Designing a nanobody against a DUF4258 domain-containing protein

Our target is a DUF4258 domain-containing protein from Schaalia cardiffensis.

Target sequence: MPRIKRISYHGRRRAAERQISEQELLEVLNDYSLSRPAANGDRMLFEGHVHADGSRVCVVVSWPPDETDSVVVVTCWRK

Starting nanobody, numbered sequentially along the chain: QVQLQESGGGLVQPGGSLRLSCAASGTDISLHALGWYRQAPGKERELVASILRNGWTPYAESVEGRFTISRDNVKNTLYLQMNSLKPEDTAMYYCRDYRTNSWGQGTQVTVSS

In silico complex, binder last:
Amino acid sequence: MPRIKRISYHGRRRAAERQISEQELLEVLNDYSLSRPAANGDRMLFEGHVHADGSRVCVVVSWPPDETDSVVVVTCWRK
Amino acid sequence: QVQLQESGGGLVQPGGSLRLSCAASGTDISLHALGWYRQAPGKERELVASILRNGWTPYAESVEGRFTISRDNVKNTLYLQMNSLKPEDTAMYYCRDYRTNSWGQGTQVTVSS
Repeated sequence: MPRIKRISYHGRRRAAERQISEQELLEVLNDYSLSRPAANGDRMLFEGHVHADGSRVCVVVSWPPDETDSVVVVTCWRK
Repeated sequence: QVQLQESGGGLVQPGGSLRLSCAASGTDISLHALGWYRQAPGKERELVASILRNGWTPYAESVEGRFTISRDNVKNTLYLQMNSLKPEDTAMYYCRDYRTNSWGQGTQVTVSS
């Protein structure tokens, strides 16, 4: 799985608004049920269920990963 | 200096299989993240699959379960095994080395009756 390099300002705001923890973001990246390219391949969307309440969370990250296999979380939401 | 050369494309019937190769020179890809992209006429280039240094392999939803990305570090070559091919898979396929941001010239895949 990729590492989270950082969460952007927008991503932190959305995570706070929707009470999505960094651990939940990692859970989605580790065990997603769906992935699709976005922004002409400059981003990836991952969707998965989080352990805490079984809800579906979507995470958009920068793509491709950097030289350390790390991505930036751009935004997230709960479905 | 870095060169990527795709091969293995061709004409195949729906339901068929192809294996694409991307031979690398001028760099050792064993420690690089890599990807396969495709572009159909009149459409934007899209990501098909990626392989990270640690072996993680995310796929586009449209190819999940049908395509497999892999690499052979001895041959310095990236592969895309394409099974259960559909007409919608018709495109020029390109490999990309994410570390160097290098692209190959492409190999054509055509799926038609």

All the structures and binding effects here come from computation rather than measurement.

We begin with Y98Q in the nanobody's CDR3, where the tyrosine rests against the target's P64 and P65. Introduced into the starting design, our baseline, this swap produces a loss in predicted binding. The variant has no reliable pose. Aromatic rings stack well on prolines, and a flexible, polar glutamine is probably a poor substitute.

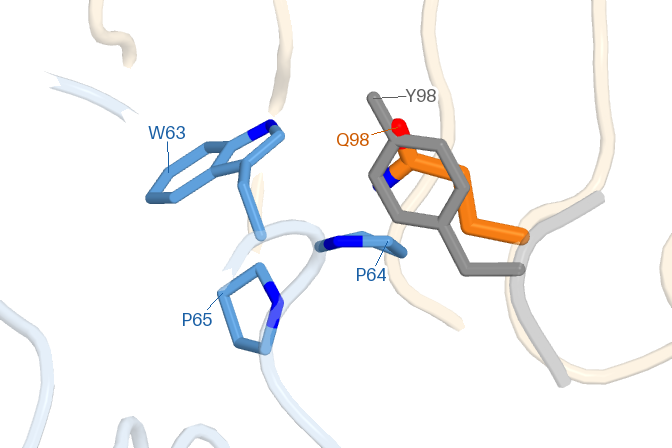
Y98Q beside target W63, P64 and P65, with the old side chain gray, the new one orange and the target's residues blue. In every panel, a dashed line is a polar contact in that particular model; the text follows the consensus of the predictions, so the two can differ.

Now take P58A in CDR2, where the proline touches the target's M44 and W63. Following this swap, predicted binding is enhanced, so it joins the baseline. Alanine keeps only M44, and the nanobody's L47 lets go of target W63 but forms a backbone-to-backbone hydrogen bond with target N40. Removing the rigid ring may let this face settle more comfortably.

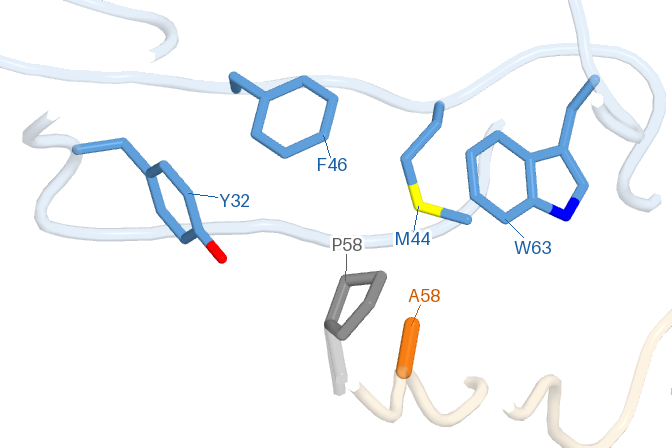
P58A with target Y32, M44, F46 and W63.

At the same position, A58I replaces the alanine lying against target M44. Relative to the baseline, it weakens the predicted association. Isoleucine reaches the target's S35, M44, F46 and W63, but the pose shifts. The new bond to N40 disappears, and the nanobody's W56 loses its hold on target F46 and its hydrogen bond to Y32. The extra bulk seems to displace its neighbors.

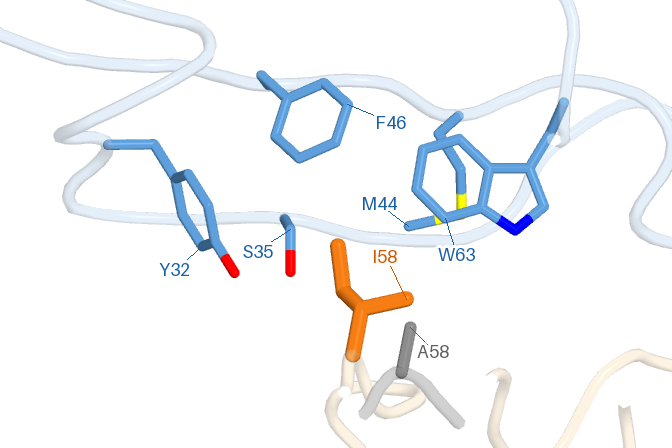
A58I with target Y32, S35, M44, F46 and W63.

L52A shortens a CDR2 leucine that touches the target's W63 and P65. It produces a gain in predicted binding, and we carry it forward. Alanine keeps both partners while the pose shifts: the nanobody's A33 meets target P64, and its Y37 takes over from E44 and L47 in hydrogen bonding to target N40. A smaller side chain plausibly allows a closer fit.

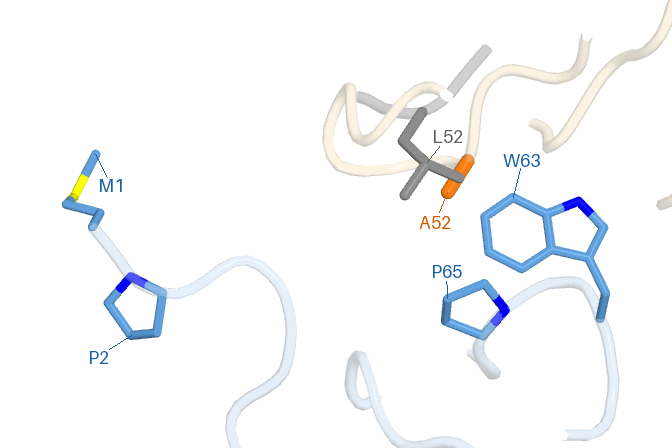
L52A with target M1, P2, W63 and P65.

Next we have two CDR2 swaps together, N54G and W56F. The asparagine touches target D69 and hydrogen bonds to the backbone of R3. The tryptophan lies among the target's R3, I4, L29, Y32, F46, W63 and P65, with a hydrogen bond to Y32. Following these swaps, predicted binding is sharply reduced. Glycine makes no lasting contact, and phenylalanine retains only Y32, F46 and W63. The loop appears to lose its grip on the target's N-terminus, though this variant alone cannot tell us which swap is responsible.

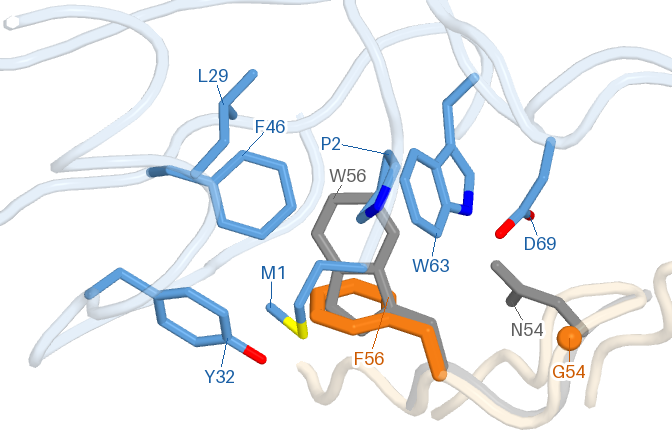
N54G and W56F with target M1, P2, L29, Y32, F46, W63 and D69.

R53I replaces a CDR2 arginine that forms salt bridges with the target's E67 and D69 and a hydrogen bond to the E67 backbone. Relative to the baseline, it greatly weakens the modelled association. Isoleucine merely touches E67, and next door the nanobody's N54 loses its bond to target R3. This acidic loop, with its exposed backbone, probably needs a partner that can donate hydrogen bonds.

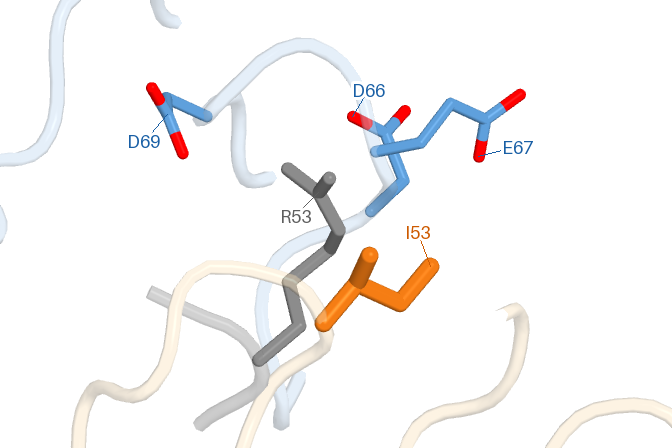
R53I with target D66, E67 and D69.

Now we pair W56F with R99D. The nanobody's W56 sits in the largely hydrophobic patch around target Y32, F46 and W63, while R99, in CDR3, has a salt bridge to target E67. Introduced into the baseline, the pair produces a large gain in predicted binding, and both swaps stay. Phenylalanine contacts the target's P2, R3, I4, Y32, F46 and W63, while aspartate has no persistent partner. The nanobody's N54 picks up target P2, and its R53 gives up the D69 salt bridge and moves its hydrogen bond from the backbone of E67 to that of P65. CDR2 may be better seated, but we cannot divide the credit from this variant alone.

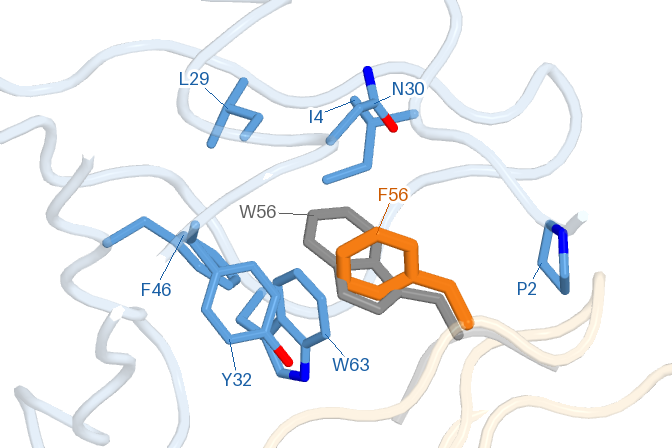
W56F with target P2, I4, L29, N30, Y32, F46 and W63.

Over in CDR1, A33D replaces an alanine that touches target P64. Following this swap, predicted binding is greatly reduced, and the model finds no dependable pose. A carboxylate pressed against proline would likely shed water without gaining a polar partner, and there may be little room for it anyway.

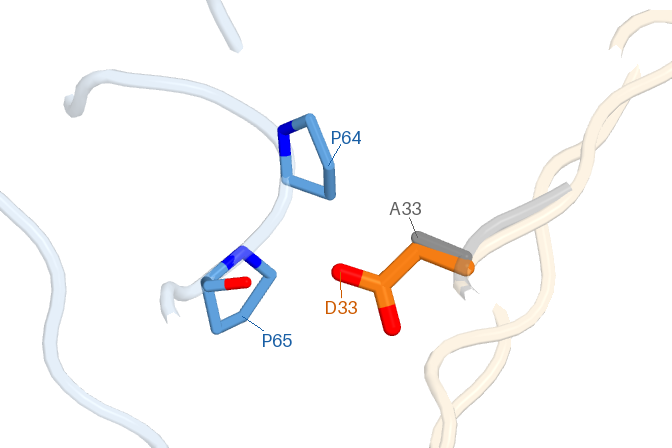
A33D, laid onto the baseline's pose, with target P64 and P65.

G55M adds a side chain in CDR2, where glycine only grazes target P2. Relative to the baseline, it weakens the predicted association considerably. No trustworthy pose emerges, so contacts cannot explain the result. The turn may need a backbone shape that glycine adopts easily, or methionine may crowd the target's N-terminus.

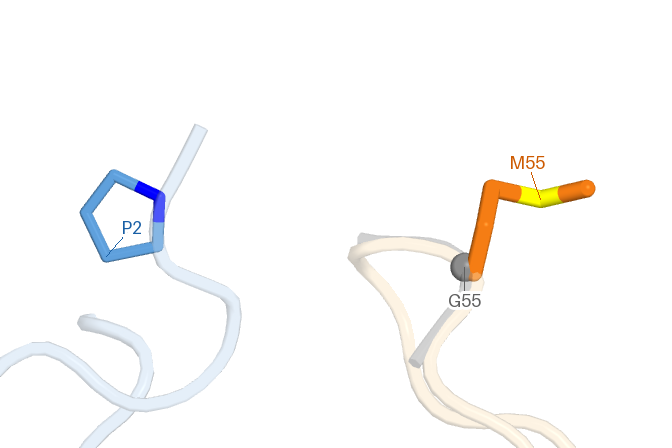
G55M beside target P2.

F56W puts tryptophan back in place of the phenylalanine that contacts target P2, R3, I4, Y32, F46 and W63, while keeping the nanobody's D99. This produces a large loss in predicted binding. Tryptophan holds all those partners but P2. Nearby, the nanobody's N54 also loses P2, T57 loses a backbone hydrogen bond to target Y32, and A58 loses target F46. So phenylalanine matters in its own right, probably because the smaller ring lets its neighbors reach the surface. What R99D contributes remains unknown.

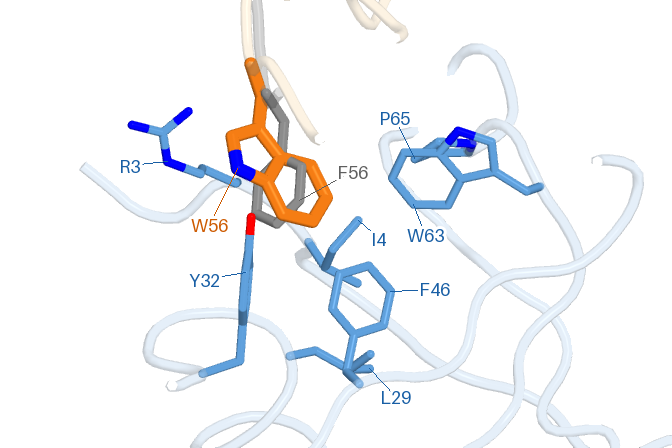
F56W with target R3, I4, L29, Y32, F46, W63 and P65.

Consider R53K together with Y98L. The nanobody's arginine touches target E67 and hydrogen bonds to the P65 backbone, and its tyrosine rests on target P64. Following these swaps, predicted binding falls steeply, and the variant cannot be placed with confidence. Lysine keeps the charge but lacks arginine's broad hydrogen-bonding head, while leucine is hydrophobic but has no flat ring. Either change, or both, could be responsible.

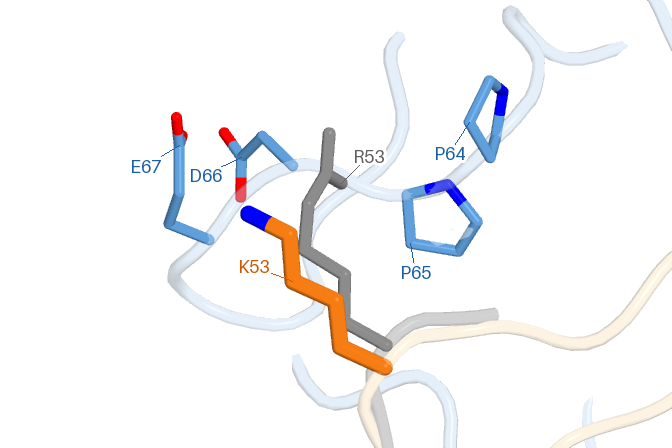
R53K, laid onto the baseline's pose, with target P64, P65, D66 and E67.

S50R replaces a CDR2 serine that sits against target W63 and hydrogen bonds to it. Relative to the baseline, the predicted association is much weaker. No convincing pose remains. Serine supplies a polar contact in very little space, and a long, charged arginine probably cannot fit so near the middle of the interface.

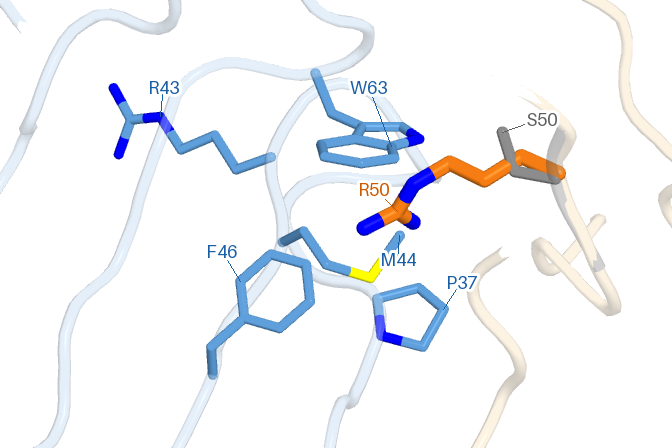
S50R, laid onto the baseline's pose, with target P37, R43, M44, F46 and W63.

With F56M we return to the nanobody's phenylalanine, which spans the patch from target P2 across to F46 and W63. Introduced into the baseline, the swap produces a large loss in computed binding. Methionine keeps only the target's I4, Y32 and W63, and the nanobody's A58 loses target F46. Being hydrophobic is apparently not enough, since a flexible chain covers less of this patch than the ring does.

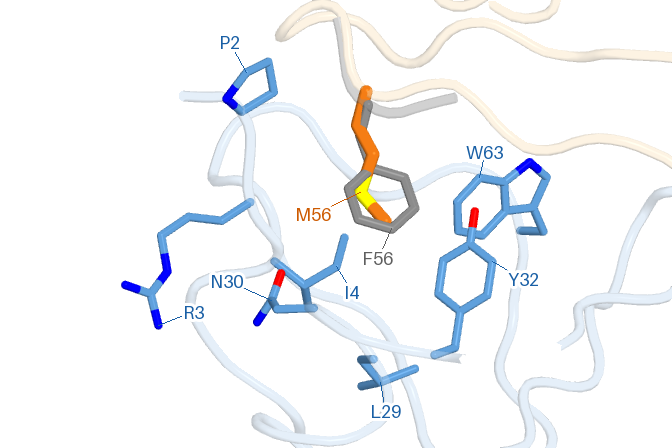
F56M with target P2, R3, I4, L29, N30, Y32 and W63.

Here is N54G on its own, removing the CDR2 asparagine that touches target P2 and D69 and hydrogen bonds to the R3 backbone. Following this swap, predicted binding is greatly reduced. Glycine only brushes P2 and D69, and the bond is gone. Asparagine seems to fasten the loop to the target's N-terminus, which suggests that its removal also drove the earlier loss when N54G was paired with W56F.

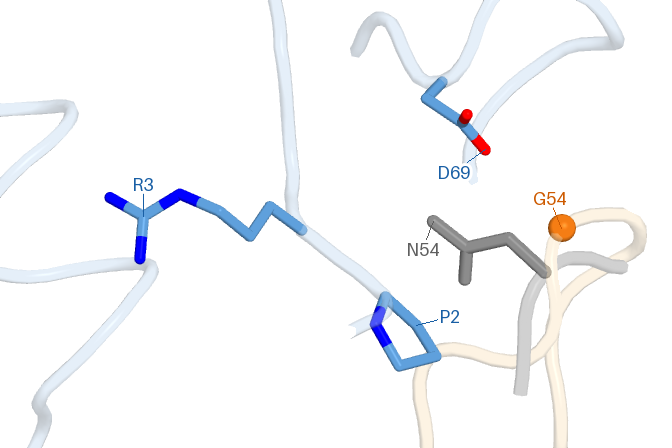
N54G with target P2, R3 and D69.

F56Y adds a hydroxyl to the nanobody's ring that lies among target P2, R3, I4, Y32, F46 and W63. Relative to the baseline, it strongly weakens the predicted association, leaving no reliable pose. The hydroxyl may be crowded, or buried without a partner. Taken with tryptophan and methionine, this points to a site that selects for shape as well as nonpolar character.

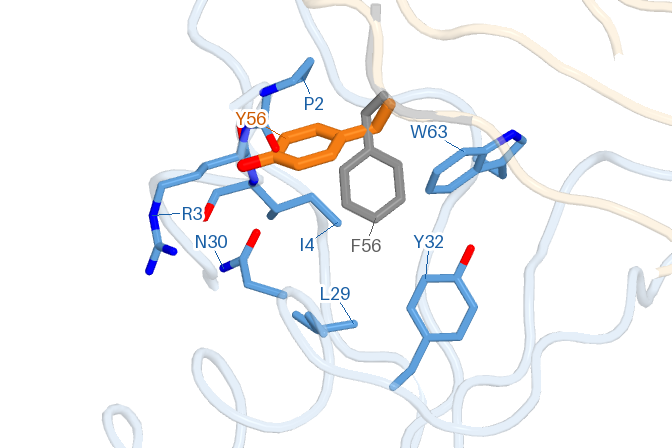
F56Y, laid onto the baseline's pose, with target P2, R3, I4, L29, N30, Y32 and W63.

A33I enlarges the CDR1 alanine that touches target P64. Introduced into the baseline, it produces a large loss in predicted binding, and the model cannot settle on a pose. Since both a charged and a hydrophobic replacement fare badly here, lack of space is the simplest explanation.

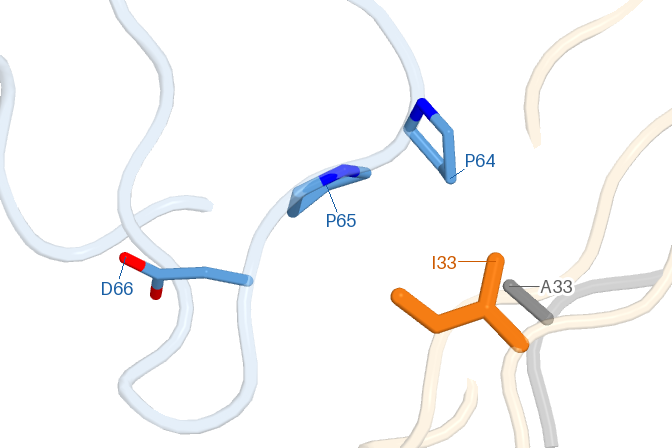
A33I with target P64, P65 and D66.

A58G removes the CDR2 methyl group that now nestles against the target's M44, F46 and W63. Following this swap, predicted binding is much reduced. Glycine makes only glancing contact with target Y32, S35 and M44. With proline and isoleucine also scoring below alanine, we can infer a shallow hollow that a methyl group fills well, although glycine may loosen the backbone too.

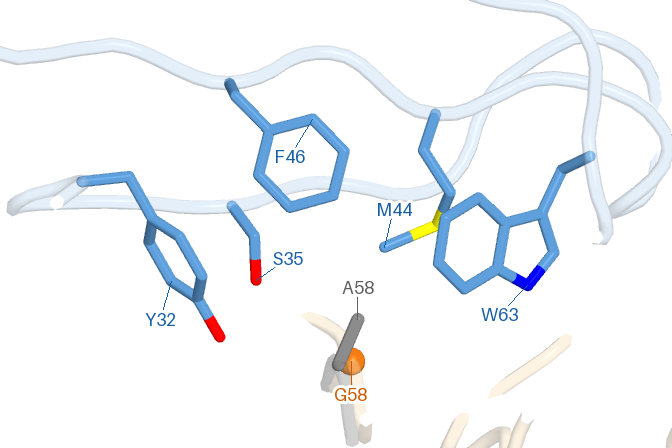
A58G with target Y32, S35, M44, F46 and W63.

That leaves the design carrying L52A, W56F, P58A and R99D as the best overall. It has a confidently modelled interface and is predicted to bind far better than the starting nanobody.

Final sequence: QVQLQESGGGLVQPGGSLRLSCAASGTDISLHALGWYRQAPGKERELVASIARNGFTAYAESVEGRFTISRDNVKNTLYLQMNSLKPEDTAMYYCRDYDTNSWGQGTQVTVSS

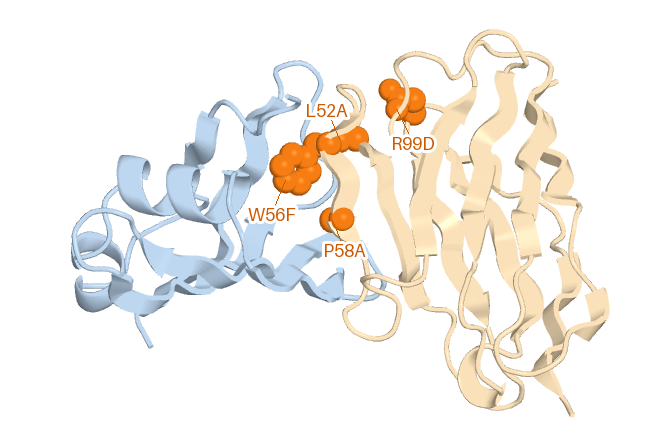
The whole final complex, with the target pale blue, the nanobody pale orange and the side chains that differ from the start as orange spheres.

So what does this target want? The predictions favor an interface carried mainly by CDR2, with phenylalanine at nanobody position 56 covering the target's P2, R3, I4, Y32, F46 and W63. Around it they favor small side chains: alanine at 58 against target M44, F46 and W63, alanine at 52 and 33 against the target's prolines P65 and P64, serine at 50 bonding to W63, and glycine at 55.

At the edges, they favor hydrogen-bond donors facing the target's backbone, with the nanobody's N54 reaching R3 and its R53 reaching P65, along with tyrosine at 98 on target P64. The final model also has salt bridges from the nanobody's E61 to target R36 and from its R96 to target D42, though no variant tests them, and the case for aspartate at 99 remains open.

The changes to avoid, by these predictions, are added bulk at nanobody positions 33, 50, 52, 55 and 58, glycine at 54 or 58, isoleucine at 53, glutamine at 98, and tryptophan, tyrosine or methionine at 56. They favor one well-fitted aromatic ring, with neighbors small enough to let it and the surrounding hydrogen bonds settle into place.